Scientist: This site on a PadR family transcriptional regulator mixes exposed tyrosine rings with charged side chains and a loop containing serine and glycine. How does a helical minibinder suit a surface that is both greasy and polar?

The target is: MAPTHDPQLLKGVLSLLLLRLLAERESYGYEVVQRLRELGLTDISEGSVYPALARLEREGRLHGRLVASRSGPARKYYRPTPAGDQALAQGTESWLSLAAVVHPVLVRRLPDPPTADPATAGPPRATPPTVTPPTATEDTGR

The starting binder, 74 residues long, is: SKELNAMKKELKALRKLFAKNKSLAKSVLKASVKLAKKFEAYIARQGGKMSEEAENFKEELFELQEKVADYLEQ

Folding the sequences together gives this model.
Amino acid sequence: MAPTHDPQLLKGVLSLLLLRLLAERESYGYEVVQRLRELGLTDISEGSVYPALARLEREGRLHGRLVASRSGPARKYYRPTPAGDQALAQGTESWLSLAAVVHPVLVRRLPDPPTADPATAGPPRATPPTVTPPTATEDTGR
Amino acid sequence: SKELNAMKKELKALRKLFAKNKSLAKSVLKASVKLAKKFEAYIARQGGKMSEEAENFKEELFELQEKVADYLEQ
Repeated sequence: MAPTHDPQLLKGVLSLLLLRLLAERESYGYEVVQRLRELGLTDISEGSVYPALARLEREGRLHGRLVASRSGPARKYYRPTPAGDQALAQGTESWLSLAAVVHPVLVRRLPDPPTADPATAGPPRATPPTVTPPTATEDTGR
Repeated sequence: SKELNAMKKELKALRKLFAKNKSLAKSVLKASVKLAKKFEAYIARQGGKMSEEAENFKEELFELQEKVADYLEQ
């Protein structure tokens, strides 16, 4: 029910993910939505994906073609253009560089408040899942 | 325009109908095809030019059609 991802964070990488998936295999818009959900973006909306595909095509990074359907309206399939392949390569490098900076900062343990009284401070709250070894802090809790 | 606004209301109604009543998927798809023909005729009367609003409508209509067609082909 609650999203497993923050839409603002996803907004920064959605175009990159779309280019990657379409480089691996061309797809039509709703199939791309399903592929993103299978990756674990289970709450991603069609309202996020379809405008991003249209923008990439308008920018010349995707090429769209209509493919006849057996029993319904044609589907619009997308594949990367050469400019899209370039954007995918550059965007992947940029993302990995950013992640290498951000990840270590986010996974290290937050410090306790600098003036906390040990008797009232208590253990850190709601930290991300980090294996914290049993430490001397348990000695102060006695 | 008035005509495009009427088509946008029709698209919204079709989206809502499918979301609430999956058993109507075939009817929704058929109605979406008729709506697409109305839209194509509207664009032809505009000399083939599409405003940003009309382009957004076209993409939203594709979204509905692809979603409903996939449901029917599961």

Colleague: Mutants let us compare the options. Nothing here has been made or assayed, so structures and outcomes alike are computed. Each mutant builds on the best design so far and is compared with it, and only improvements carry forward.

Scientist: Would Glu60→Ser with Glu63→Tyr, in the binder's third helix, make binding worse or better?

Colleague: Better, by prediction, so both carry forward. Binder Glu63 sits near the like charge of target Glu46. Tyrosine keeps the packing against target Glu46 and Tyr50 and adds Tyr30, plausibly relieving repulsion while covering more surface. Position 60 has no steady contact either way, though the mutations aren't separated.

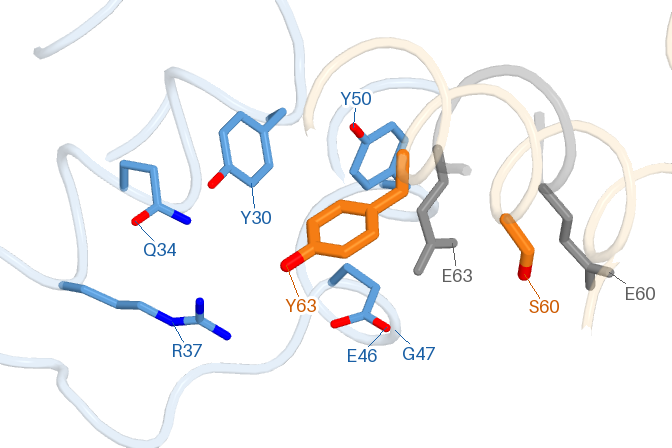
Glu63→Tyr and Glu60→Ser with target Tyr30, Glu46 and Tyr50; old side chains are gray, new ones orange and target residues blue. Each close-up shows one of several predicted models, with close polar atoms joined by dashes; some don't hold up in repeat predictions, and the text doesn't count them.

Scientist: What is expected from Leu29→Ala with Glu66→Phe?

Colleague: Binding is likely much impaired, with no reliable pose. Leu29, on the second helix, normally rests on the target's Ser71 to Pro73 loop, while Glu66 hydrogen-bonds to target Tyr50 and the Tyr30 backbone. Alanine has less reach and phenylalanine cannot form those bonds, so either could be responsible.

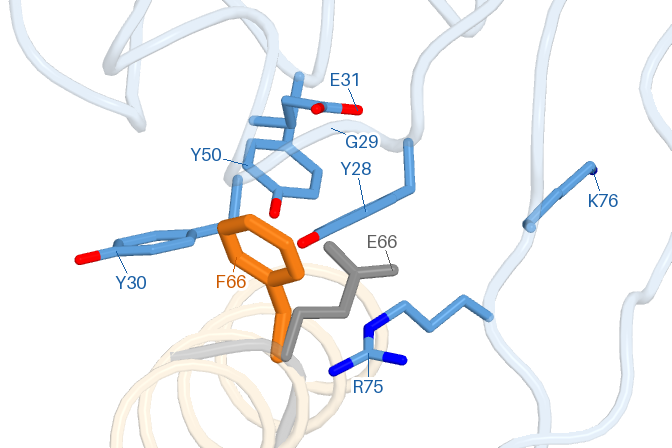
Glu66→Phe, laid onto the earlier design's pose, near target Tyr28, Tyr30 and Tyr50.

Scientist: Suppose Asp70→Ile goes in. What happens?

Colleague: Predicted binding decreases, and the binder's placement becomes uncertain. Asp70 hydrogen-bonds to target Tyr28 and forms a salt bridge with Arg75. Isoleucine can do neither, which suggests that packing alone is insufficient here.

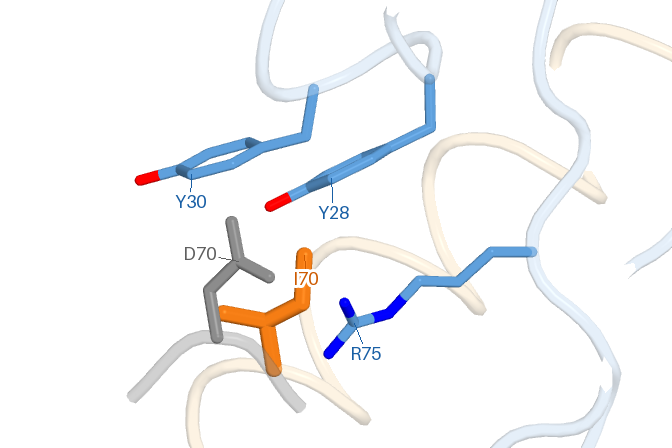
Asp70→Ile near target Tyr28, Tyr30 and Arg75.

Scientist: Glu59→Met with Phe62→Glu: stronger or weaker?

Colleague: Much stronger in the model, and both are kept. Glu59 lies against target Tyr50, and methionine also reaches Pro51, a nonpolar pairing that may suit it better than a carboxylate. Position 62 only grazes Tyr50 before and after. The pair wins even though binder Asp70 loses its salt bridge to target Arg75.

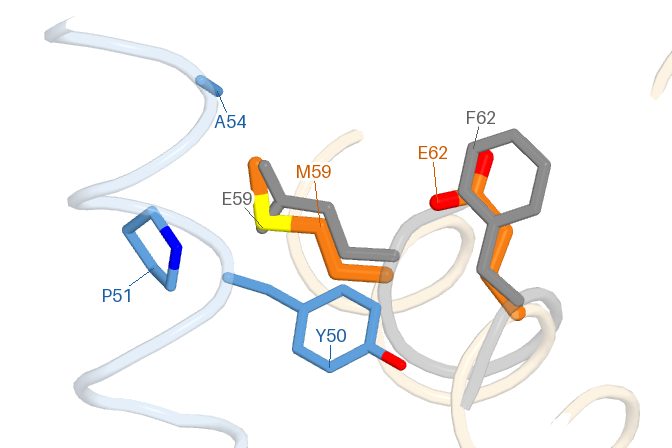
Glu59→Met and Phe62→Glu with target Tyr50, Pro51 and Ala54.

Scientist: Does the Glu66→Trp mutant bind more tightly than the best design so far?

Colleague: No, computed binding is far weaker, without a dependable pose. Glu66 sits against target Tyr28 while bonding to Tyr50 and the Tyr30 backbone. A bulky indole probably cannot fit there or accept hydrogen bonds as the carboxylate does.

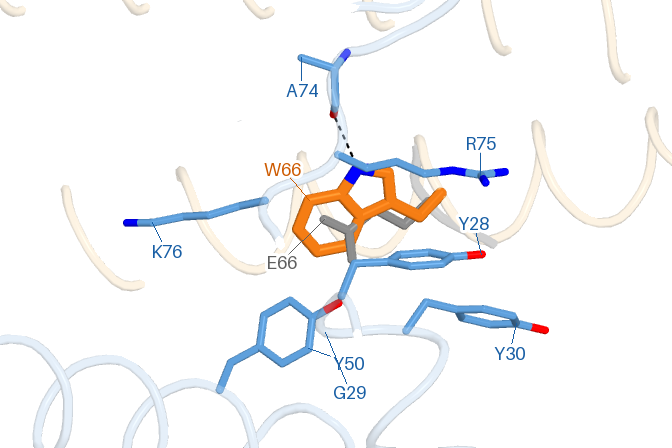
Glu66→Trp near target Tyr28, Tyr30 and Tyr50.

Scientist: Would Glu66→Gly with Lys67→Met be worse or better?

Colleague: Far worse, as modelled. Glycine gives up Glu66's hydrogen bonds and may loosen the helix. Met67 leans on target Tyr30 as lysine does, so position 66 is the likelier cause. A new salt bridge from binder Arg15 to target Glu46 doesn't compensate.

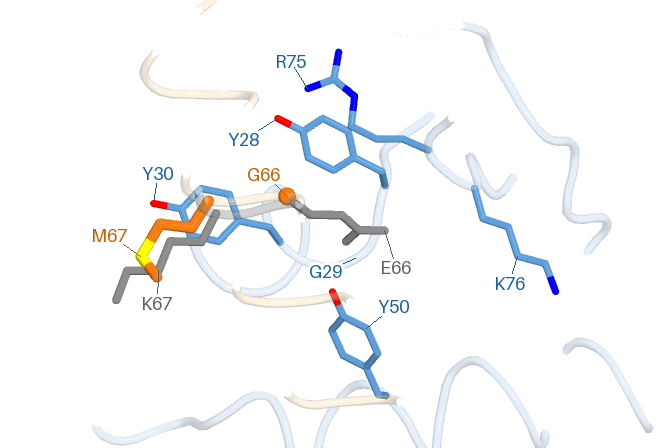
Glu66→Gly and Lys67→Met with target Tyr28, Tyr30 and Tyr50.

Scientist: Give me the expected outcome of Glu66→Asp with Leu72→Gly.

Colleague: Likely a large loss. Aspartate keeps the charge and the bond to target Tyr50 but misses the Tyr30 backbone, presumably because it is shorter. Glycine also removes Leu72's packing against target Ser71, so length at 66 may be only part of the explanation.

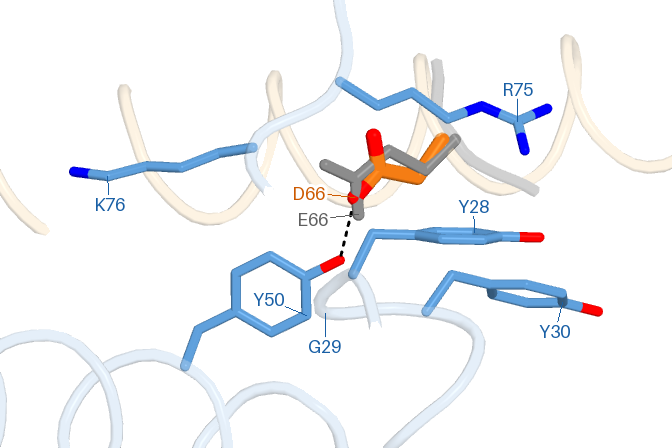
Glu66→Asp near target Tyr28, Tyr30 and Tyr50.

Scientist: What happens with Leu29→Arg and Asp70→Leu?

Colleague: Predicted binding falls sharply, and no clear pose emerges. Arginine puts a long, charged chain where leucine meets target Ser71 and Gly72, while Leu70 cannot reproduce aspartate's hydrogen bond to target Tyr28. Both could contribute.

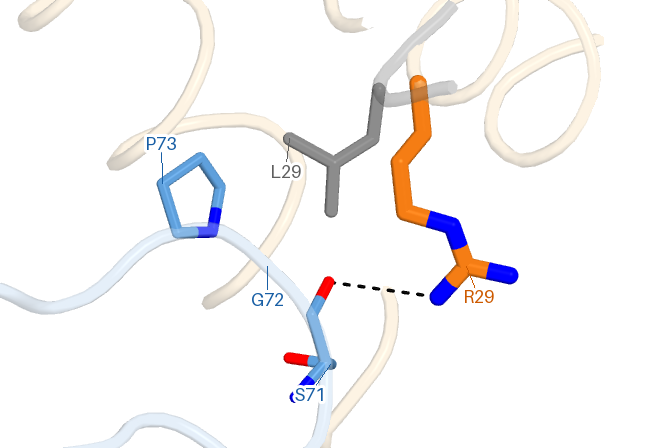
Leu29→Arg near target Ser71, Gly72 and Pro73.

Scientist: Stronger or weaker for Glu62→Met?

Colleague: Neither; the predictions are about equal, so Glu62 stays. Methionine settles against target Tyr50, which glutamate only brushes, but extra contact at this edge seems to be worth little.

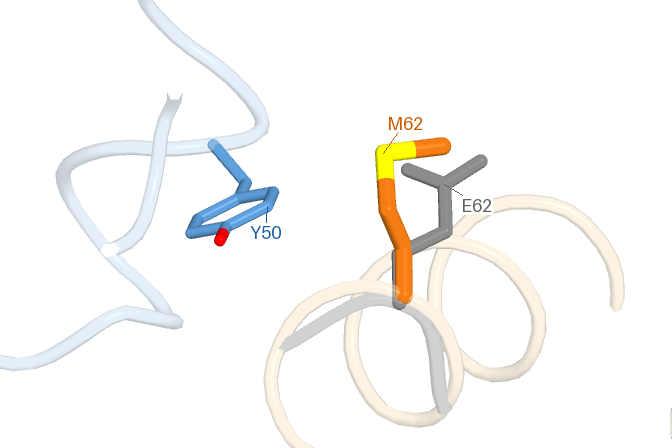
Glu62→Met beside target Tyr50.

Scientist: Does Glu66→Lys with Asp70→Gln tighten binding?

Colleague: No, it is predicted to be far weaker, with the placement unresolved. Lysine cannot accept hydrogen bonds where Glu66 meets the target's Tyr30 backbone, and it brings positive charge toward target Arg75. Glutamine remains polar, but may be too long to copy Asp70's bond to target Tyr28.

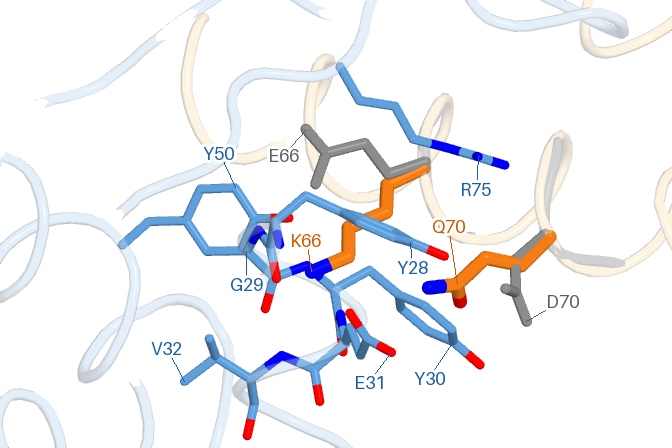
Glu66→Lys and Asp70→Gln, laid onto the earlier design's pose, with target Tyr28, Tyr30, Tyr50 and Arg75.

Scientist: Hypothetically, is Glu62→Trp with Tyr63→Asn worse or better?

Colleague: Worse, the model says. Binder Tyr63 spreads across target Tyr30, Val33, Glu46 and Tyr50. Asparagine gains a hydrogen bond to Glu46 but leaves Tyr30 and Val33, while Trp62 finds target Lys76. The lost ring coverage may outweigh those gains and the new salt bridges elsewhere.

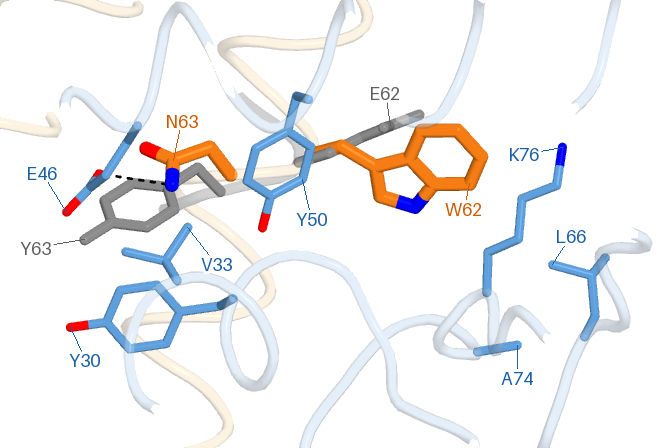
Tyr63→Asn and Glu62→Trp with target Tyr30, Val33, Glu46, Tyr50 and Lys76.

Scientist: What is the forecast for Gln65→Phe with Ala69→Phe?

Colleague: Likely much impaired. Both original residues skim the target's loop. Phe65 now presses on target Pro73, and Phe69 on Ser69 and Arg75, but binder Leu29 and Leu72 lose their hold on that loop. The added bulk may wedge it away.

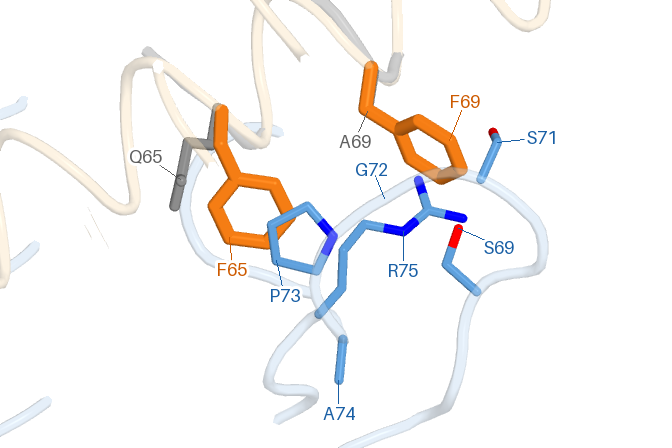
Ala69→Phe and Gln65→Phe with target Ser69, Ser71, Pro73 and Arg75.

Scientist: If Tyr63→Phe is introduced, what does binding do?

Colleague: It is expected to stay put, and Tyr63 is retained. Phenylalanine covers the same target residues, Tyr30, Val33, Glu46 and Tyr50, suggesting that the ring matters more than the hydroxyl.

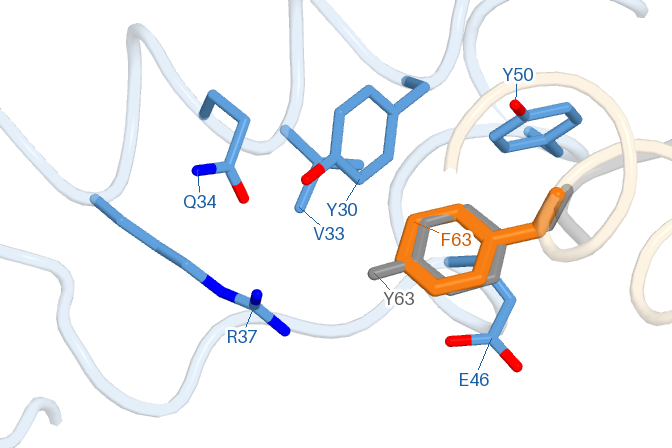
Tyr63→Phe among target Tyr30, Val33, Glu46 and Tyr50.

Scientist: Which word fits Tyr63→Thr with Glu73→Tyr, stronger or weaker?

Colleague: Weaker, by a wide predicted margin and with no trustworthy pose. Binder Glu73 hydrogen-bonds along the target's Ser69, Arg70 and Ser71 and pairs with Arg75. Tyrosine lacks that charge, and threonine lacks Tyr63's broad face, so separate patches probably suffer together.

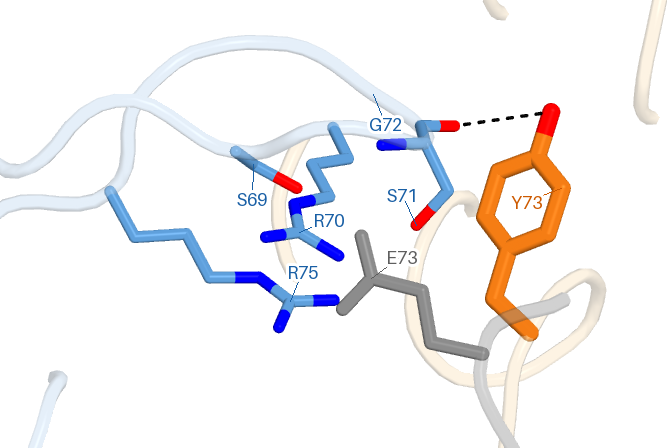
Glu73→Tyr near target Ser69, Arg70, Ser71 and Arg75.

Scientist: Does Met59→Phe bind more tightly than the best design so far?

Colleague: Yes, it is computed to bind more tightly, and it carries forward. The ring keeps methionine's contacts with target Tyr50 and Pro51 and extends to Ala54. Binder Glu55 also gains a salt bridge to target Arg58, and binder Gln65 meets target Pro73, so the benefit may be partly indirect.

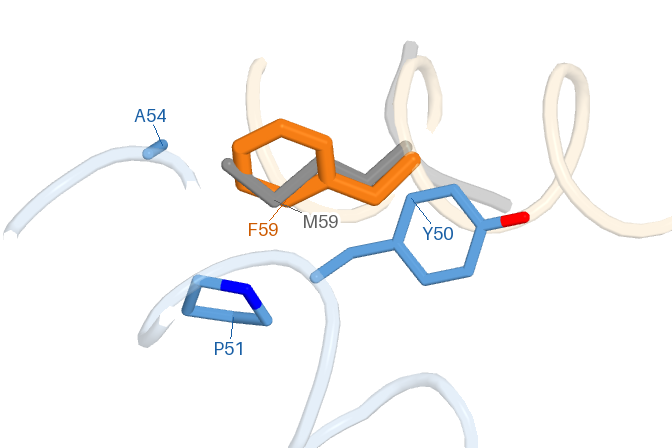
Met59→Phe with target Tyr50, Pro51 and Ala54.

Scientist: Would Glu62→Met and Tyr63→Phe together make it worse or better?

Colleague: Neither, by prediction, so they aren't kept. Either residue at 62 now rests on target Tyr50. Phe63 preserves the ring's packing but drops a hydrogen bond that Tyr63 now makes to target Arg37. That bond may be minor, or offset by a new one from binder Ser60 to target Glu46.

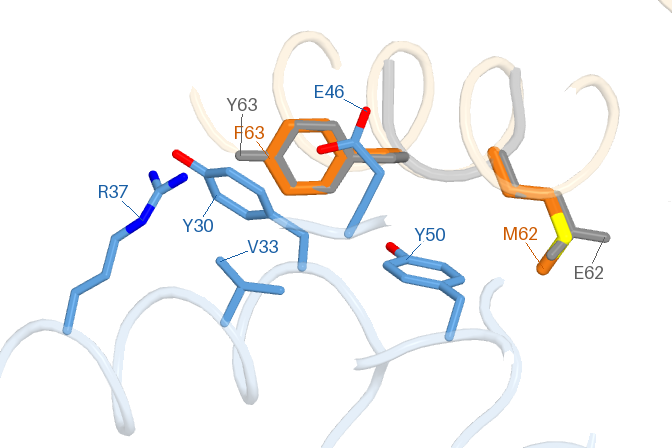
Tyr63→Phe and Glu62→Met with target Tyr30, Arg37, Glu46 and Tyr50.

Scientist: What should we expect of Phe59→Val?

Colleague: Likely comparable binding, so Phe59 remains. Valine keeps target Tyr50 and trades Pro51 and Ala54 for Glu46, while binder Glu55 loses its salt bridge. A ring thus seems optional. The contacts don't explain why valine matches phenylalanine when methionine falls short.

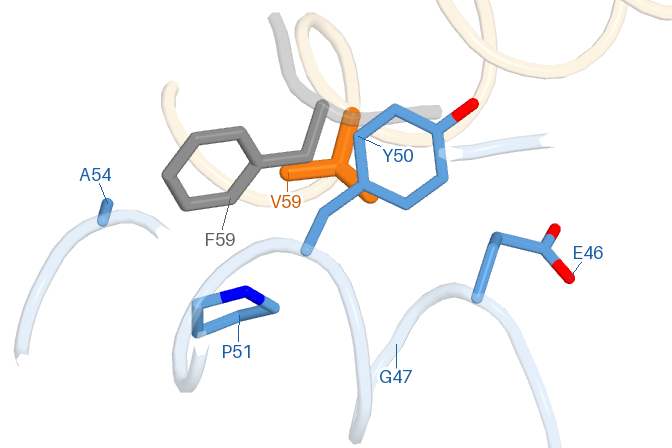
Phe59→Val near target Glu46, Tyr50, Pro51 and Ala54.

Scientist: Suppose Asp70→Arg and Glu73→Asn go in. What happens?

Colleague: Modelled binding drops steeply. Arg70 still bonds to target Tyr28 but puts positive charge beside target Arg75. Asn73 keeps only a bond to target Ser71, losing the salt bridge and backbone bonds, and binder Leu29 and Val33 leave the loop. This region appears to prefer acidic partners.

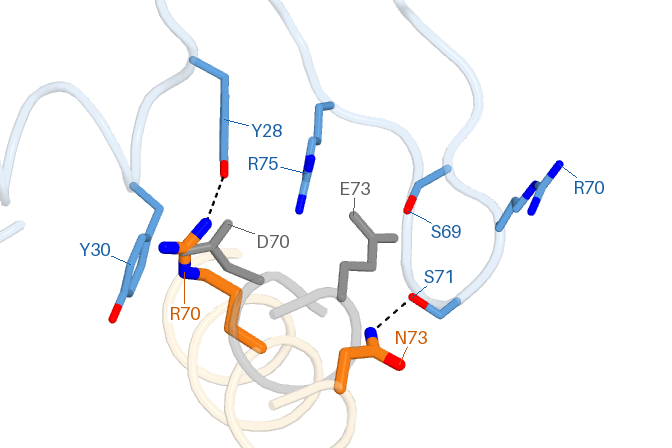
Glu73→Asn and Asp70→Arg with target Tyr28, Ser69, Ser71 and Arg75.

Scientist: Is Tyr63→Lys stronger or weaker?

Colleague: Weaker in the prediction. Lysine forms a salt bridge with target Glu46 and still touches Tyr30 and Tyr50, but loses target Val33 and the bond to Arg37. Complementary charge apparently cannot replace a ring here.

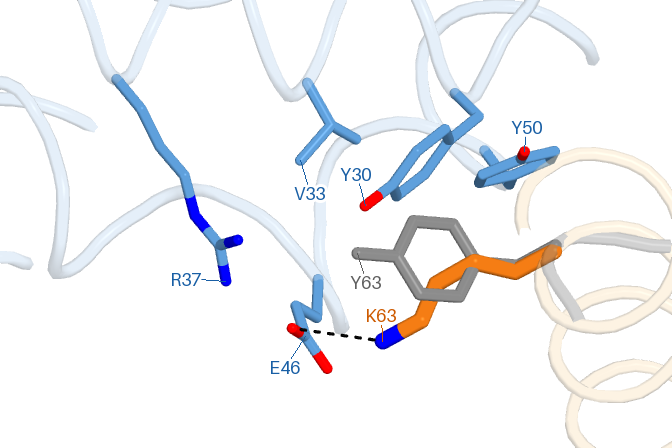
Tyr63→Lys among target Tyr30, Val33, Arg37, Glu46 and Tyr50.

Scientist: Which design is best overall?

Colleague: The one carrying Glu59→Phe, Glu60→Ser, Phe62→Glu and Glu63→Tyr. It has a confidently modelled interface and is predicted to bind far better than the start.

Its sequence is: SKELNAMKKELKALRKLFAKNKSLAKSVLKASVKLAKKFEAYIARQGGKMSEEAENFKFSLEYLQEKVADYLEQ

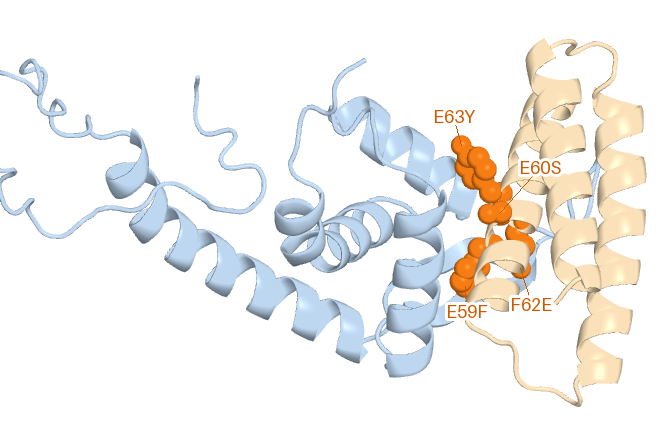
The whole final complex, with the target pale blue, the binder pale orange and side chains that differ from the start as orange spheres.

Scientist: So what does this target want from a binder?

Colleague: The predictions favor a third helix with a nonpolar patch followed by an acidic stripe. Binder position 59 does best with phenylalanine or valine against target Tyr50, and 63 with tyrosine or phenylalanine spanning target Tyr30, Val33 and Tyr50. Position 62 accepts glutamate or methionine.

Further along, they favor binder Glu66 reaching the target's Tyr30 backbone and Tyr50, Asp70 bonding to target Tyr28, and Glu73 engaging the target's loop and Arg75. Single mutations support 66 and 70, whereas the case for Glu73, and for binder Leu29 and Leu72 against the loop, rests on paired mutations.

They disfavor replacing those acids, removing the ring at 63, or putting bulky rings at both 65 and 69. An added contact or salt bridge is no assurance of better predicted binding when it costs existing packing or hydrogen bonds.